Client: What is the target, and where does the binder sit?

Consultant: It is the UPF0102 protein SFBNYU_009020 from an unclassified Candidatus Arthromitus, or possibly one domain of it. The site takes in strands near the C-terminus, with neighboring helix and loop residues.

Client: Here is the target sequence: MTTKDIGNLGEILAVKVLLNKNFKIINKNFRSKRGEIDIICSKDNVISFVEVKSICMFKNNFILEPREQINNRKIFKIRNTANYFLTINNLNNIFYKFDLMEIKFWGNKKYSYNYIENIF

And here is the starting nanobody: DVQLVESGGGLVNPGGSLRLSCAASGRIFSTNWMGWFRQAPGKEREFVVAIKNQNQVMDAVSLEGRFTISRDNAKNTVYLQINSLRPEDTAVYYCASGRKAIPEVPDEPSDYAYWGQGTLVTVSS

Consultant: Numbering is sequential along each chain, with no antibody scheme. The structures are models, so every effect on binding is a prediction rather than a measurement.

At the start, binder residues 55 to 61, mostly CDR2, run alongside target residues 109 to 115 and pair with them through backbone hydrogen bonds. CDR3 reaches the target's K104, W106 and K110.

Client: What does the binder mutation A113D do in the first trial?

Consultant: It ranks about the same, so the starting design remains the running best. Neither alanine nor aspartate makes lasting contact with the target from this CDR3 position, so the added charge has no evident partner.

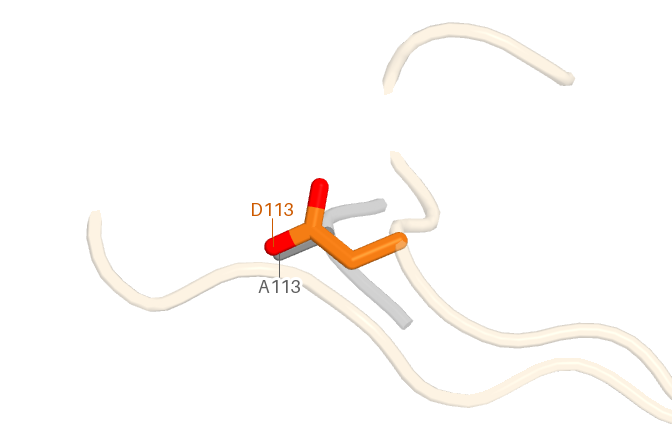
A113D, with no target residue near enough to draw; close-ups show the old side chain in gray, the new one in orange and target residues in blue. Only one of the repeated predictions is pictured each time, with dashes for its possible hydrogen bonds; a bond that most other predictions lack is treated as absent in the text.

Client: What about V57L in CDR2?

Consultant: Predicted affinity is far lower, and it is dropped. The binder's V57 exchanges backbone hydrogen bonds with the target's Y113 and rests against that residue. With leucine, the model cannot place the binder reliably. Valine branches close to the backbone and favors strands, so it may suit this pairing better.

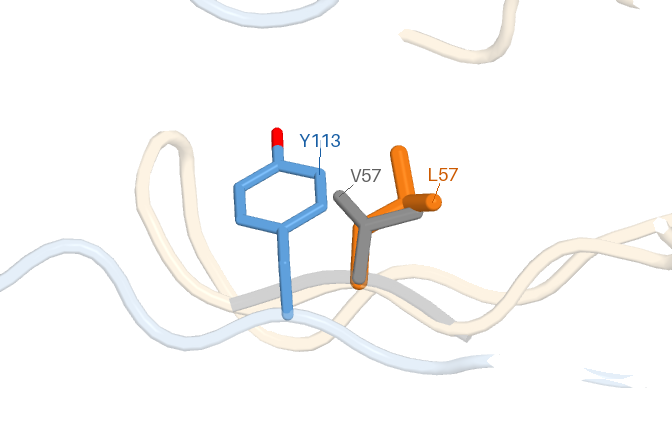
V57L beside the target's Y113.

Client: And V57W?

Consultant: This ranks far worse and is set aside. No dependable binding arrangement emerges, so tryptophan's contacts are unknown. Its large ring plausibly does not fit where valine meets the target's Y113.

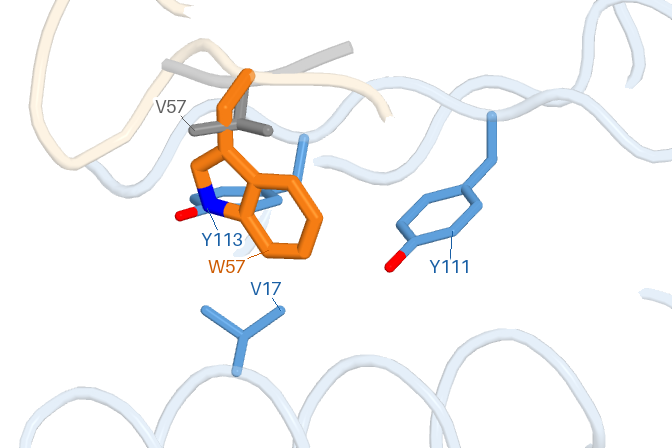
V57W laid onto the earlier design's pose, with the target's V17, Y111 and Y113.

Client: How does N55L+M58Y fare?

Consultant: The modelled interface deteriorates sharply, and neither CDR2 mutation is kept. The binder's N55 hydrogen-bonds to the target's K21 and E117 and to the backbone of Y115, while its M58 lies against the target's W106, K110 and S112. The variant's placement is uncertain. Leucine cannot make asparagine's side-chain hydrogen bonds, a plausible cost, but this trial cannot separate that from the effect of tyrosine.

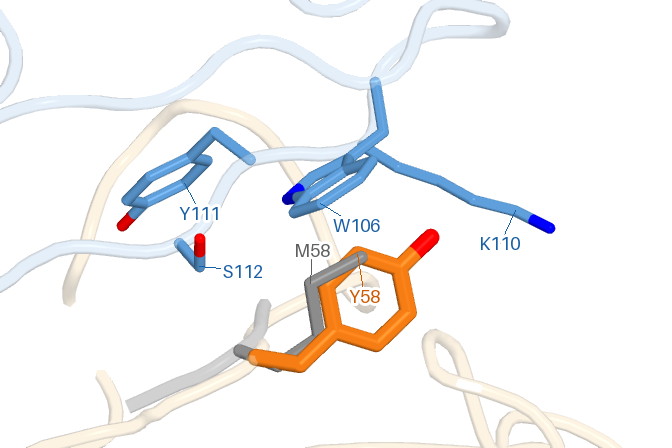
M58Y with the target's W106, K110, Y111 and S112.

Client: What happens with A101D+V105L in CDR3?

Consultant: Predicted affinity is essentially unchanged, and the running best stays. Binder position 101 has no persistent target contact either way. Leucine at 105 touches the target's W106 as valine does, though the binder's M58 loses contact with the target's K110. Either aliphatic side chain seems acceptable against that tryptophan.

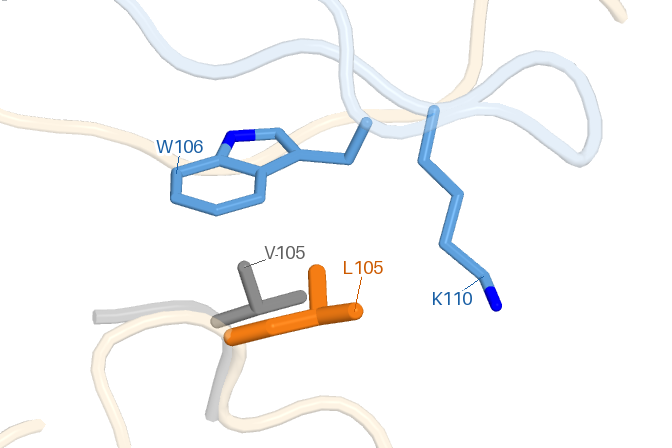
V105L with the target's W106 and K110.

Client: What does Q56H give?

Consultant: The design ranks better and becomes the running best. In CDR2, glutamine and histidine both lean against the target's N114, so no new contact explains the gain. A flat, less flexible polar ring may sit more snugly there.

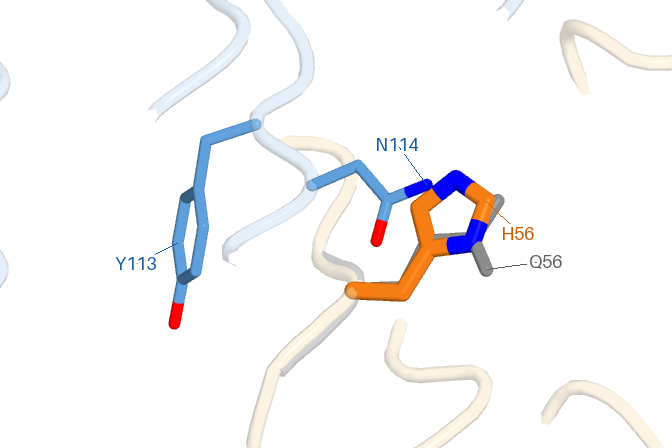
Q56H with the target's Y113 and N114.

Client: With H56 in place, what does V57L do?

Consultant: It ranks far worse than the running best and is dropped. This time there is a pose to inspect, and leucine keeps both the backbone pairing and the contact with the target's Y113. The binder's Q54 gains a backbone hydrogen bond to Y113, its V61 now touches the target's K110, and its M58 loses a contact it has in the running best, with the target's Y111.

These shifts do not account for so large a drop. With leucine faring badly in both backgrounds, and tryptophan too, I infer that the position needs valine's compact shape.

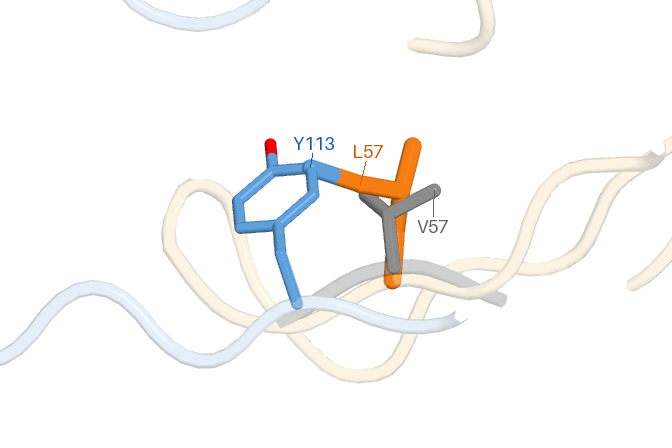
V57L next to the target's Y113.

Client: How about E104A+D107V in CDR3?

Consultant: Predicted affinity falls a long way, so the pair is not kept. The binder's E104 forms a salt bridge with the target's K104 and touches W106, while the binder's D107 forms a salt bridge with the target's K110. Alanine loses steady contact, and valine still touches K110 but cannot pair with its charge. The binder's framework F47 also comes against K110, evidently without compensating. Losing the charge pairs is the likely cause, though their shares cannot be separated here.

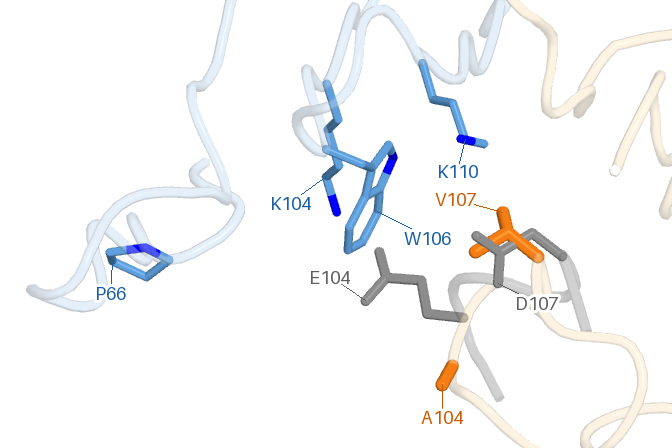
E104A+D107V with the target's P66, K104, W106 and K110.

Client: And E104Y alone?

Consultant: The modelled interface deteriorates, and glutamate stays. Tyrosine keeps neither the salt bridge to the target's K104 nor the contact with W106, although the binder's F47 again meets the target's K110. This single mutation suggests that glutamate matters in its own right, and that an aromatic ring does not automatically stack on a nearby tryptophan.

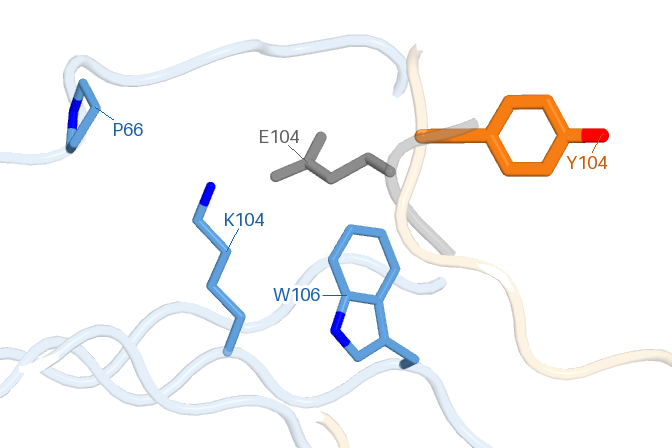
E104Y with the target's P66, K104 and W106.

Client: What comes of V57W+E104W?

Consultant: It ranks far worse and is discarded. The model finds no trustworthy pose. The pair replaces the valine against the target's Y113 and the glutamate that pairs with the target's K104. V57W alone already has a similar outcome, so this says little about tryptophan at binder position 104.

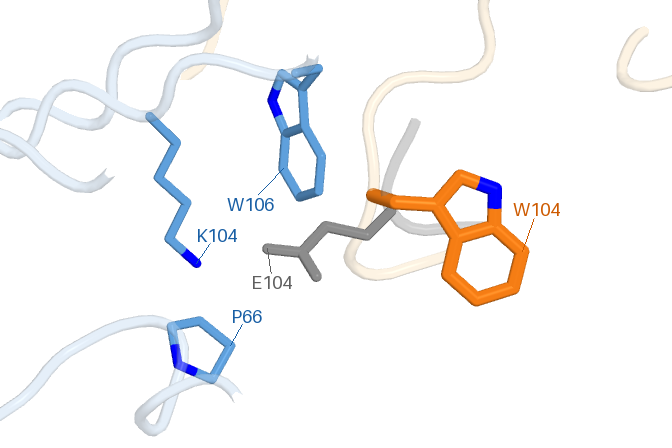
E104W laid onto the earlier design's pose, with the target's P66, K104 and W106.

Client: What about M58F?

Consultant: Predicted affinity is higher, and the running best now carries Q56H+M58F. Phenylalanine keeps methionine's contacts with the target's W106, K110 and S112, but not the one with Y111. The gain may therefore come from quality of fit, with a rigid aromatic ring suiting the tryptophan and the hydrocarbon part of the lysine better than a flexible chain does.

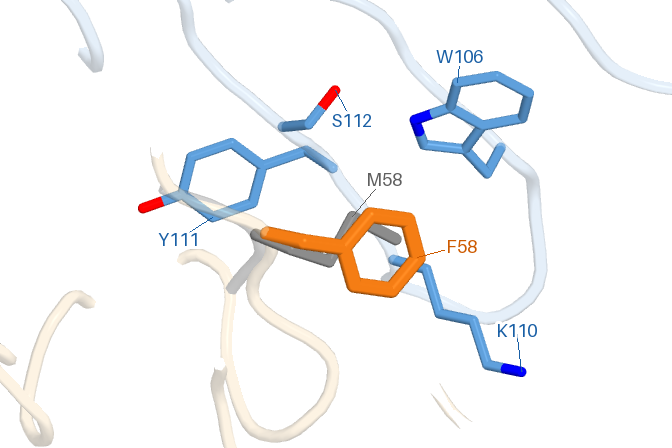
M58F with the target's W106, K110, Y111 and S112.

Client: And Q54E in CDR2?

Consultant: The ranking holds about level, so Q54 stays. Both residues make a hydrogen bond to the target's K21 that involves backbone, which may be why the swap is tolerated. Glutamate also brings a negative charge near the target's E117, which could offset any attraction to the lysine.

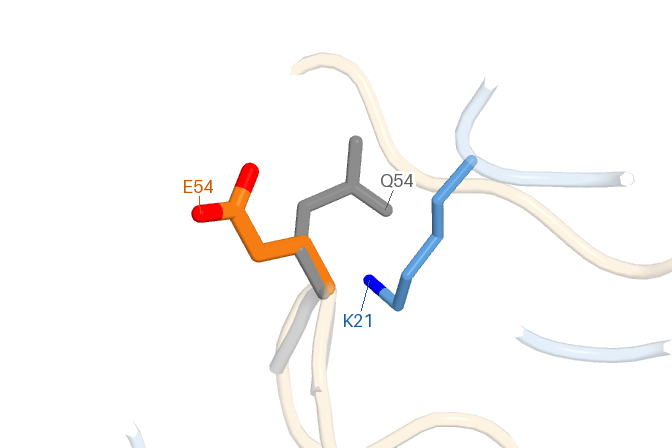
Q54E beside the target's K21.

Client: How does H56Y+F58M compare?

Consultant: It ranks worse, and the running best keeps H56 and F58. Tyrosine still touches the target's N114, and methionine regains the target's Y111 alongside W106, K110 and S112. The binder's D59 gains a hydrogen bond to Y111, and its V61 gains backbone pairing and contact with the target's K109, while its L63 loses contact with Y111.

Added contacts need not mean higher predicted affinity. Undoing the favorable M58F probably contributes to the loss, and tyrosine's own effect is unresolved.

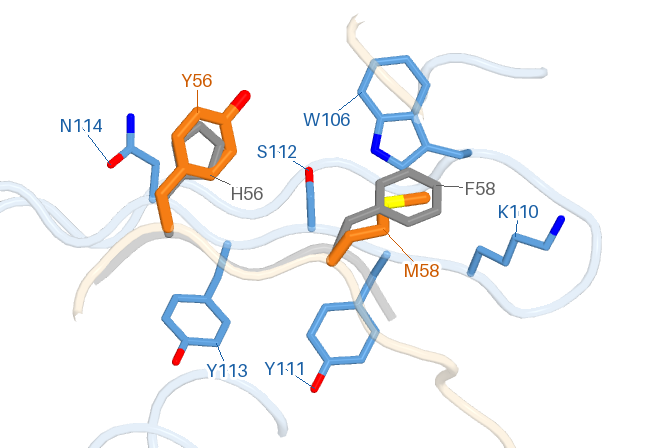
H56Y+F58M with the target's W106, K110, Y111, S112, Y113 and N114.

Client: What does F58P do?

Consultant: The modelled interface deteriorates severely, so it is dropped. The binder can no longer be placed with confidence. Proline removes the ring that meets the target's W106, K110 and S112. It also restricts the backbone, probably distorting the strand between the binder's V57 and D59, both of which pair with the target.

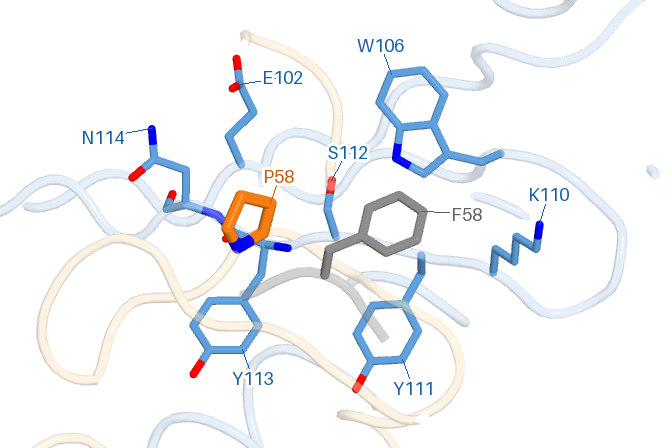
F58P laid onto the earlier design's pose, with the target's E102, W106, K110, Y111, S112, Y113 and N114.

Client: And A101D+P103S in CDR3?

Consultant: Predicted affinity is higher, making this the running best. Neither position holds a steady target contact before or after, so contacts do not explain it. The pair might change the shape or flexibility of the loop carrying the binder's E104 and D107. A101D also appears in the neutral trial with V105L, but neither mutation is tested alone, so the credit belongs to the pair.

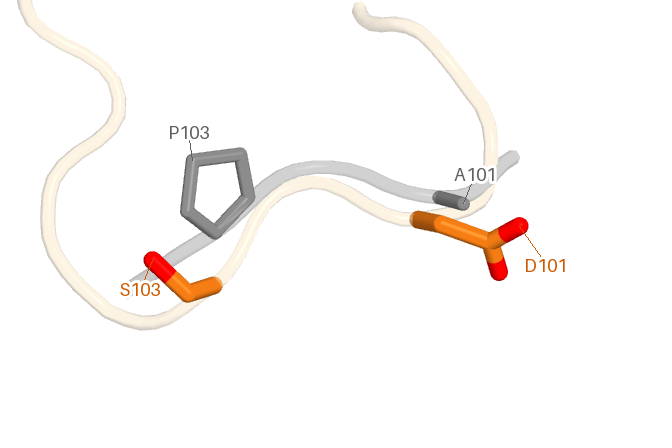
A101D+P103S, with no target residue near enough to draw.

Client: Which design is best overall?

Consultant: The one carrying Q56H+M58F+A101D+P103S. It ranks far better than the start, and its interface is predicted with confidence.

Its sequence is: DVQLVESGGGLVNPGGSLRLSCAASGRIFSTNWMGWFRQAPGKEREFVVAIKNQNHVFDAVSLEGRFTISRDNAKNTVYLQINSLRPEDTAVYYCASGRKDISEVPDEPSDYAYWGQGTLVTVSS

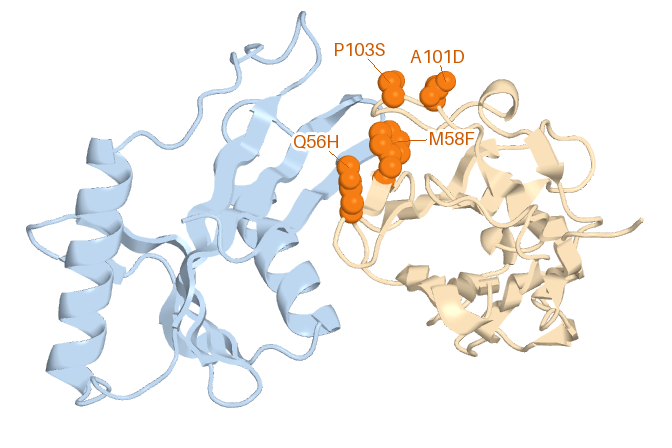
The whole final complex, with the target in pale blue, the binder in pale orange and side chains that differ from the start as orange spheres.

Client: So what does this target want from a binder?

Consultant: The predictions favor a CDR2 strand whose N55, V57 and D59 pair backbone to backbone with the target's Y115, Y113 and Y111. Along it, they favor a compact valine at 57, histidine at 56 against the target's N114, and phenylalanine at 58 against the target's W106, K110 and S112. Asparagine at 55 supplies hydrogen bonds to the target's K21 and E117, though it is never changed alone.

In CDR3, they favor acidic residues at 104 and 107 facing the target's K104 and K110, an aliphatic side chain at 105 against the target's W106, and D101 together with S103. They disfavor larger side chains at binder position 57, proline at 58, and giving up the CDR3 salt bridges for uncharged residues.